# Reading the interface of a minibinder against immunodominant antigen B

How does a small helical protein grip a surface where long, flexible charged side chains mingle with a few nonpolar ones? That is the problem posed by this site on immunodominant antigen B from Jeotgalicoccus. Its strands and loops carry many polar groups, and covering them costs their interactions with water.

Target sequence: MNMHKLVKVLASAGIAATVVTSTQIADSNDGMNTVEAAESKSSNYKYEGDTGYGDGNFLLNDALIKTLEEDGDLAFNGHTIEASEADYEKRADTEYETTKEHDQKFTLYDGTATKVVFPIQEEMLSIDEVTEAYGDDYEIEESKKGKFETYVFKLGDQKKNTDKNIIAFKVEDSYVTQVTIGYSKSY

Starting minibinder, 68 residues: QRYRLNDDEDAIHGGLTLEEFLNYLDYYEFKFMPLYYRRRQQGPTAELEQEIEDLREDYEEFLREYRQ

A model of the two together, with the target as the first chain:
Amino acid sequence: MNMHKLVKVLASAGIAATVVTSTQIADSNDGMNTVEAAESKSSNYKYEGDTGYGDGNFLLNDALIKTLEEDGDLAFNGHTIEASEADYEKRADTEYETTKEHDQKFTLYDGTATKVVFPIQEEMLSIDEVTEAYGDDYEIEESKKGKFETYVFKLGDQKKNTDKNIIAFKVEDSYVTQVTIGYSKSY
Amino acid sequence: QRYRLNDDEDAIHGGLTLEEFLNYLDYYEFKFMPLYYRRRQQGPTAELEQEIEDLREDYEEFLREYRQ
């Protein structure tokens, strides 16, 4: 049965088949995007596809981290993310909307994304791996209903903290399950 | 449809601000998503259906607390 072979691949790697297409494209692109400029005049990072069936290792990639630190162009599925509190505050009085591309949810103000929220596969990316890559200068926000803790990183050397780009990791049992890039009043 | 909730950022519902409530909706959505994906790909099993039912009960309890 061709269905048996297809189901076996999808069942044993069903999430991985979708994720392999999406995550491998993202992994392949991040090296090419950052290495082509010998002096690296600007950082950028582009992710395409689903995140929720992947191991989240792209979040540990130096190219993504440097893009956030240096305020480069970070994009998910065609949406550039303006990821600081200041980026939100410039736009907070406009009408906002949410949209989905793949399994990412974007918050847009006047067509500009200031926040993206997305899942990753459970029990793959530990908070220890995150703090090893992002450092120890984070804040923890405990959920009011006790379901998770969120580790919030403000990245870069900008003078004002409100100009720093934000990435936040929602953690359950020492593993990341969900990620927010951008400003949120609550994580 | 969550667009209607954008008008009242400071409202408190069941001890949550509007943004905290939306944050919990994302939390539950992303907890359900992999379970539904496994069911579609591998078919239902008793264990998987129990996981979904337990999460549904948790979610419904959350909604009841929030609506009160």
């Amino acid at each position: 049965m061709n269905m048996h072979k297809l189901v076996k691949v999808l069942a044993s790697a069903g999430i991985a088949a979708t994720v392999v297409t999406s995550t491998q494209i993202a992994d392949s692109n991040d090296g090419m995007n950052t290495v082509e400029a010998a002096e690296s005049k600007s950082s950028n990072y582009k992710y395409e596809g689903d995140t929720g069936y992947g191991d989240g290792n792209f979040l540990l990639n130096d190219a993504l981290i440097k893009t956030l630190e240096e305020d480069g162009d970070l994009a998910f599925n065609g949406h550039t993310i303006e990821a600081s509190e200041a980026d939100y505050e410039k736009r907070a009085d406009t009408e906002y909307e949410t949209t989905k591309e793949h399994d990412q949810k974007f918050t847009l103000y006047d067509g500009t994304a200031t926040k993206v929220v997305f899942p990753i596969q459970e029990e793959m990316l530990s908070i220890d791996e995150v703090t090893e890559a992002y450092g120890d200068d984070y804040e923890i926000e405990e959920s009011k209903k006790g379901k998770f803790e969120t580790y919030v990183f403000k990245l870069g050397d900008q003078k004002k903290n409100t100009d720093k780009n934000i990435i936040a990791f929602k953690v359950e049992d020492s593993y990341v399950t969900q990620v927010t890039i951008g400003y949120s009043k609550s994580y | 449809q969550r667009y209607r909730l954008n008008d009242d950022e400071d409202a408190i519902h069941g001890g949550l601000t509007l943004e905290e409530f939306l944050n919990y909706l994302d939390y539950y959505e992303f907890k359900f998503m992999p379970l539904y994906y496994r069911r579609r790909q591998q078919g239902p099993t008793a264990e998987l259906e129990q996981e979904i039912e337990d999460l549904r009960e948790d979610y419904e309890e959350f909604l009841r607390e929030y609506r009160q």

All structures here, and all verdicts on whether binding improves, suffers or holds steady, are computed rather than measured. Each variant adds one mutation to the current lead, the best binder so far, and is compared with it.

1. Tighter or looser binding after F30K? Prediction: much looser. In the binder's first helix, F30 rests against target K105, V117, F118, P119 and Q178. With lysine there, no reliable bound arrangement emerges. This largely nonpolar patch probably suits an aromatic ring far better than a charge.

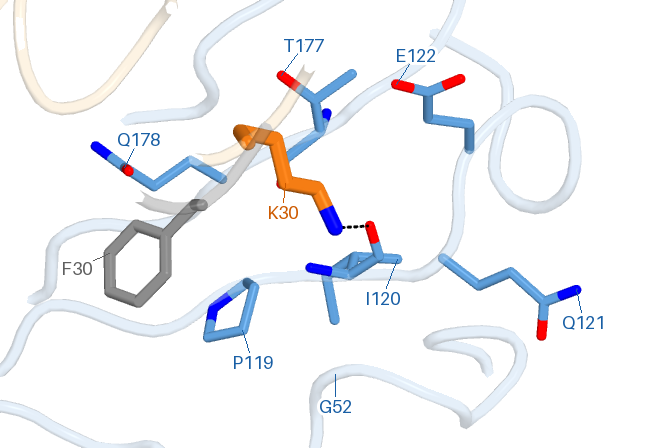
F30K, with the old side chain gray, the new one orange and target residues, including P119 and Q178, blue. These views use one predicted model apiece and draw its polar contacts as dashes; the discussion ignores those that don't recur across predictions.

2. Is L16E deleterious to binding? Prediction: no, it is about neutral. The loop leucine lies against target K144 and K145, which glutamate only grazes. Binder E19 loses its salt bridge and hydrogen bonds, while binder N23 gains packing against target S186. The leucine seems dispensable, but the mutation is not kept.

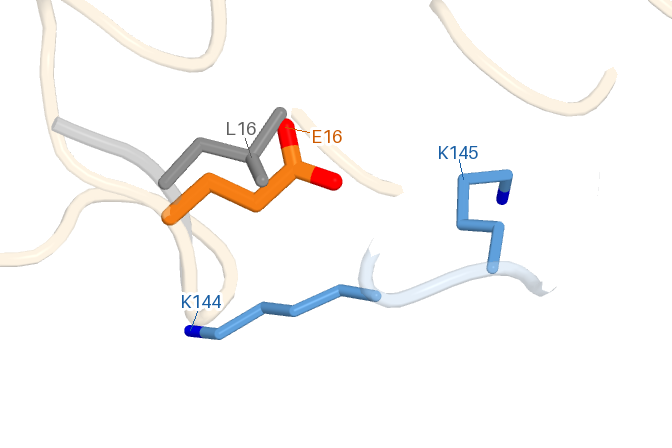
L16E beside target K144 and K145.

3. How does the R2K variant bind compared with the current lead? Prediction: it binds more tightly. Neither side chain at this loop position holds a lasting contact with the target. The binder shifts, but the contacts do not explain the gain. R2K is carried forward.

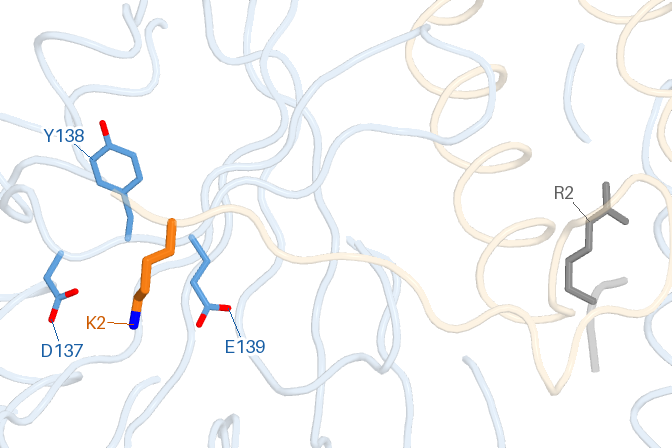
R2K, with the old binder overlaid on the new pose, near target D137, Y138 and E139.

4. Tighter or looser binding after D26K? Prediction: much looser. In the first helix, D26 forms a salt bridge with target K105; lysine instead leans on target V117. Binder E19 and E29 also lose salt bridges, despite new hydrogen bonds from binder Y27 and Y28. Turning attraction to K105 into repulsion is a likely cause.

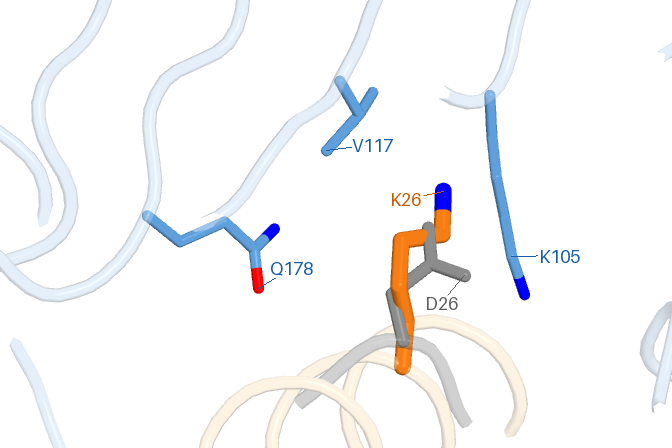
D26K with target K105, V117 and Q178.

5. Is E20K deleterious to binding? Prediction: yes, deleterious. E20, in the first helix, pairs with target K144 and packs against it and S186. Lysine merely brushes S186. Binder E61 and E65 find new salt bridges as the pose shifts, but these apparently cannot make up for the losses.

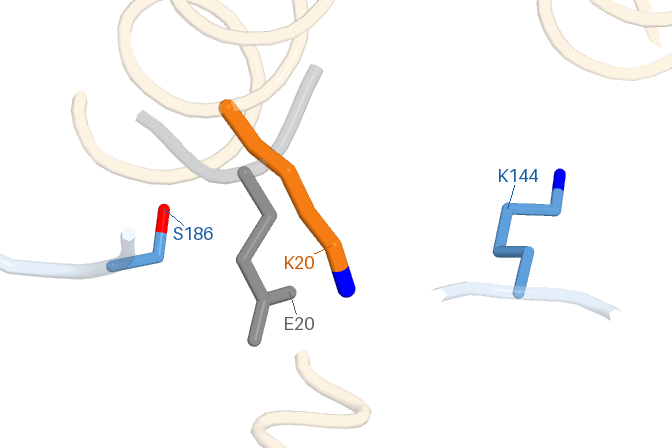
E20K with target K144 and S186.

6. How does the Y27W variant compare with the current lead? Prediction: it binds more tightly. Tryptophan preserves this first-helix position's packing against target K147, F148 and E172, and adds a hydrogen bond to E172. Its broad ring and NH donor plausibly suit a spot that offers both nonpolar surface and a carboxylate. Y27W joins R2K in the lead.

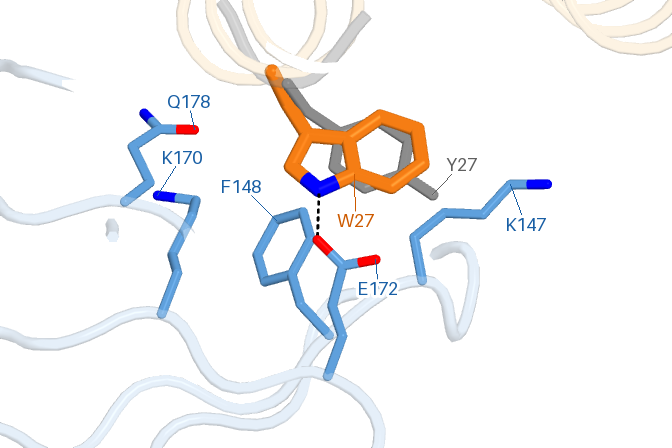
Y27W among target K147, F148, K170, E172 and Q178.

7. Tighter or looser binding after E29Y? Prediction: looser. The first-helix glutamate bridges to target K100 and K105, whereas tyrosine lies against target V19, I25 and K100. Binder M33 also parts from target G52 and P119. Neutral packing seems a poor exchange for two charge pairs.

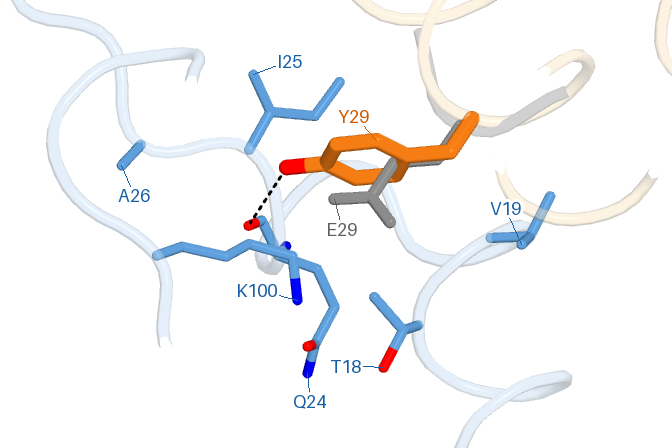
E29Y, overlaid in the new pose, with target residues including V19, I25 and K100.

8. Does K2F harm binding? Prediction: no, it is roughly neutral. The loop lysine skims target E95 and Y96. Phenylalanine settles against target L6 and K8, and binder Y3 and L5 meet target V9 and V7. These extra contacts near the target's N terminus bring no clear computed benefit, so the lead retains K2.

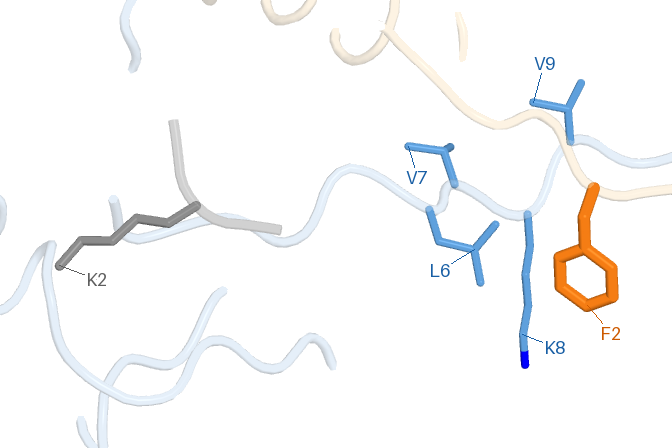
K2F, overlaid in the new pose, with target L6, V7, K8 and V9.

9. How does the E20A variant bind relative to the current lead? Prediction: it binds more weakly. Alanine gives up the packing and salt bridge with target K144 and hardly reaches target S186, although binder W27 and K31 gain some packing. Since alanine is uncharged, losing the glutamate appears costly even without added repulsion.

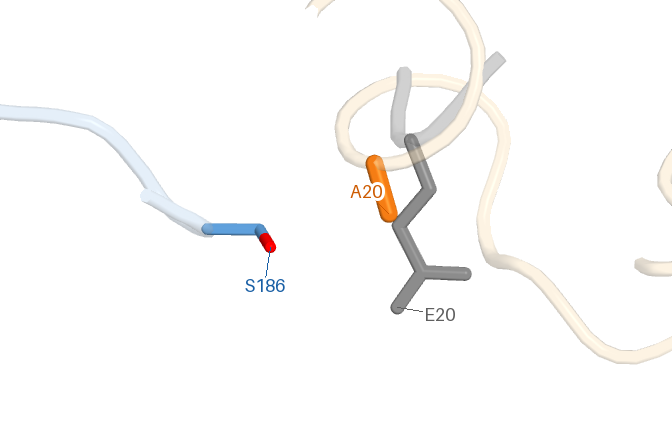
E20A, overlaid in the new pose, near target S186.

10. Tighter or looser binding after E20I? Prediction: looser. Isoleucine also loses target K144 and only grazes S186, while binder E19 loses its bridge to target K115. A positive, a small and a bulky nonpolar replacement all fall short, suggesting that the charge pair is what matters here.

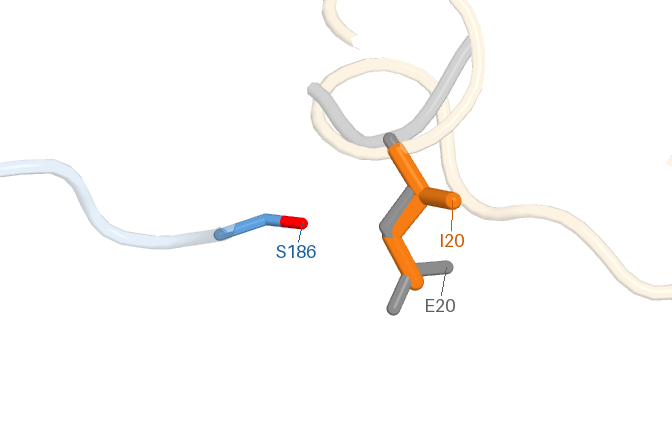
E20I, overlaid in the new pose, near target S186.

11. Is F30V deleterious to binding? Prediction: yes, severely. Valine keeps none of the ring's steady contacts around target V117, F118 and P119, and the binder adopts a different pose. Taken with F30K, this suggests that being nonpolar is insufficient: the position also needs phenylalanine's reach or flat shape.

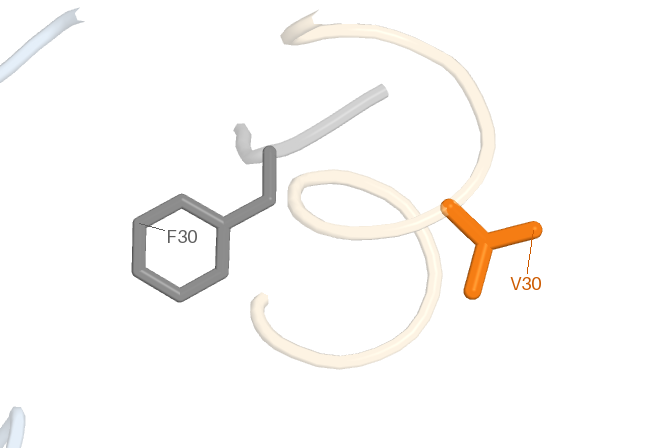
F30V, overlaid in the new pose, with no target residue close enough to draw.

12. How does the R4L variant compare with the current lead? Prediction: it binds about as well. The loop arginine has no stable partner on the target, while leucine touches target M1. A contact with a chain end, often a mobile region, may be worth little. R4L is not kept.

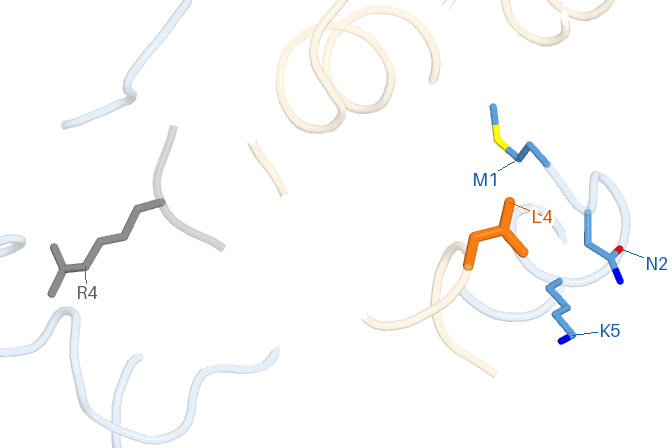
R4L, overlaid in the new pose, with target M1, N2 and K5.

13. Tighter or looser binding after E19K? Prediction: much looser. In the first helix, E19 forms a salt bridge with target K115 and hydrogen bonds with target S184 and the K185 backbone. Lysine makes only glancing contact with K185 and S186, and binder N23 and M33 lose contacts too. The L16E variant sheds the same E19 bonds without a clear penalty, so placing a positive charge among target lysines may be the larger problem.

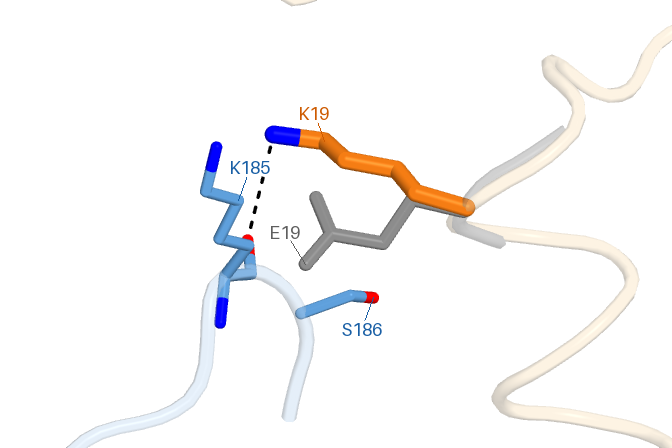
E19K, overlaid in the new pose, with target K185 and S186.

14. Is W27L deleterious to binding? Prediction: yes, strongly. Leucine still meets target F148 but loses target K147 and E172, including the hydrogen bond. Binder M33 also comes away from target G52, Y53 and P119. The computed order of tryptophan, then tyrosine, then leucine points to a preference for a large aromatic side chain.

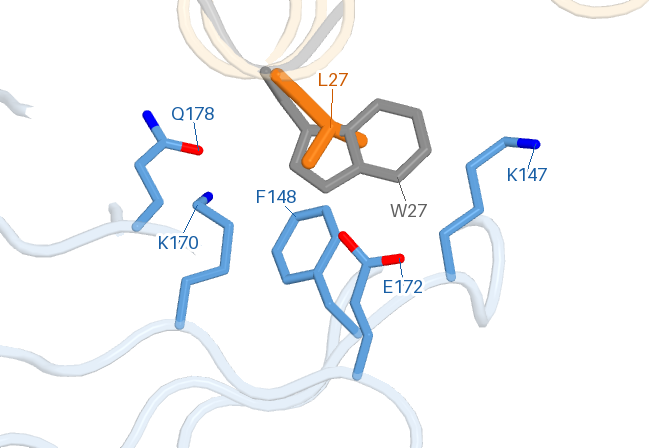
W27L among target K147, F148, K170, E172 and Q178.

15. How does the P34T variant bind relative to the current lead? Prediction: it binds more tightly. Proline, within the first helix, scarcely meets target Y53. Threonine packs against target P119 and makes a backbone hydrogen bond to target Q121. Binder N23 gains contacts with target K170, S186 and Y187, while binder E19 loses its salt bridge and hydrogen bonds. Removing proline's backbone constraint may let the helix seat better. P34T is carried forward.

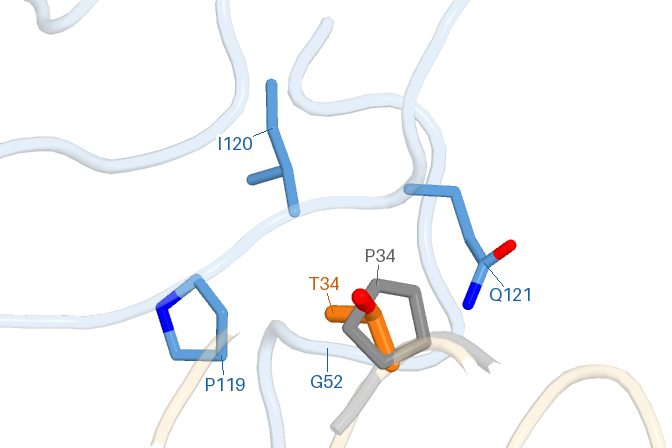
P34T, overlaid in the new pose, with target G52, P119, I120 and Q121.

16. Tighter or looser binding after E51R? Prediction: neither, really. In the second helix, E51 sits near the like charge of target E122, and arginine turns that encounter into a salt bridge. The contacts look more favorable and do not explain the lack of a gain. The lead keeps E51.

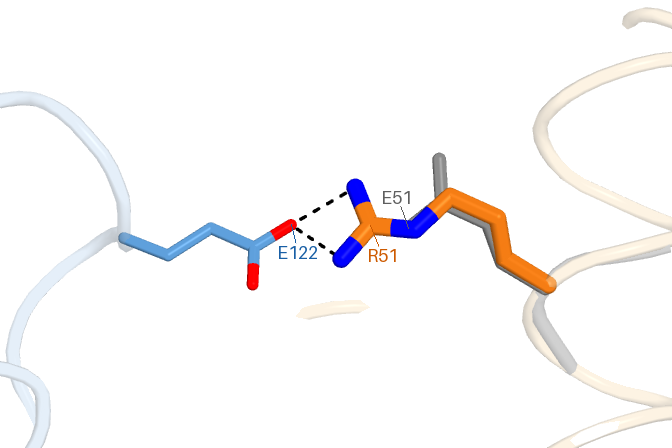
E51R, overlaid in the new pose, with target E122.

17. Does R40L harm binding? Prediction: no, it is essentially neutral. Arginine and leucine alike only brush target Y53 from this first-helix position, and the pose holds. The side chain seems too peripheral to matter much, and the mutation is not kept.

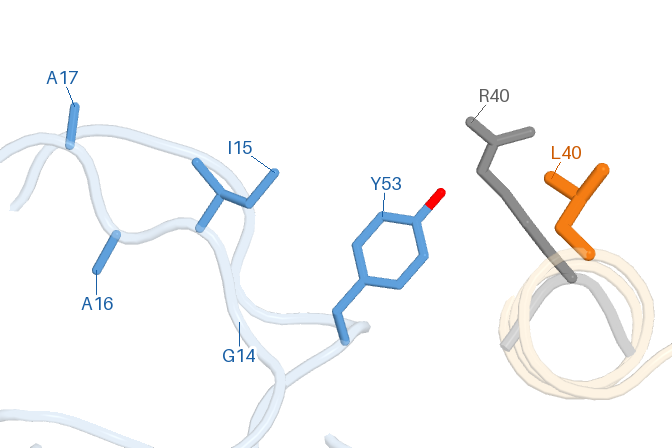
R40L with target G14, I15, A16, A17 and Y53.

18. How does the R38L variant compare with the current lead? Prediction: it binds more weakly. R38, in the first helix, forms a salt bridge with target E122, whereas leucine finds no lasting partner. Binder K31, T34 and Y37 each lose a packing contact as well. The arginine probably helps hold this stretch of helix against the target.

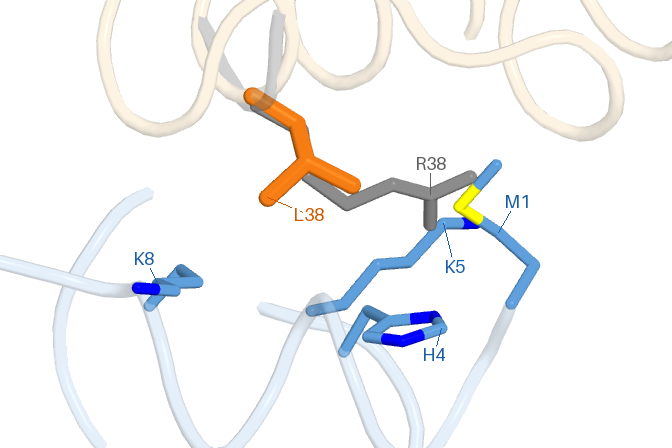
R38L, overlaid in the new pose, with target M1, H4, K5 and K8.

The best design overall combines R2K, Y27W and P34T. It is predicted to bind far better than the starting minibinder, and its interface is modelled with confidence.

Final sequence: QKYRLNDDEDAIHGGLTLEEFLNYLDWYEFKFMTLYYRRRQQGPTAELEQEIEDLREDYEEFLREYRQ

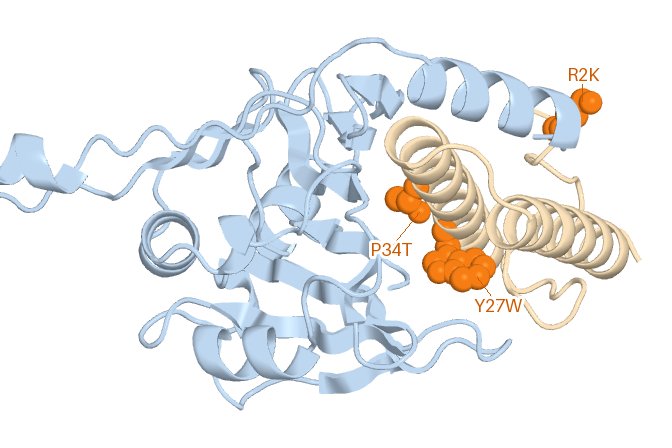
The final complex, with the target pale blue, the binder pale orange and the side chains changed by R2K, Y27W and P34T as orange spheres.

What does this target want from a binder? The predictions favor an interface carried by the first helix, with two aromatic residues at its center. Binder F30 covers target V117, F118 and P119, while binder W27 lies against target K147 and F148 and donates a hydrogen bond to E172. Nearby, at binder position 34, threonine is favored over proline.

Around that center, the predictions favor charges matched to their neighbors: acidic side chains at binder positions 19, 20, 26 and 29, facing target lysines, and arginine at 38, facing target E122. Lysine is favored over arginine at binder position 2 for no evident structural reason, and the mutations tried at 4, 16, 40 and 51 make little difference. The changes to avoid, by these predictions, are replacing either central ring with a smaller or charged side chain, putting lysine at binder positions 19, 20 or 26, and trading the salt bridges at 20, 29 or 38 for uncharged side chains.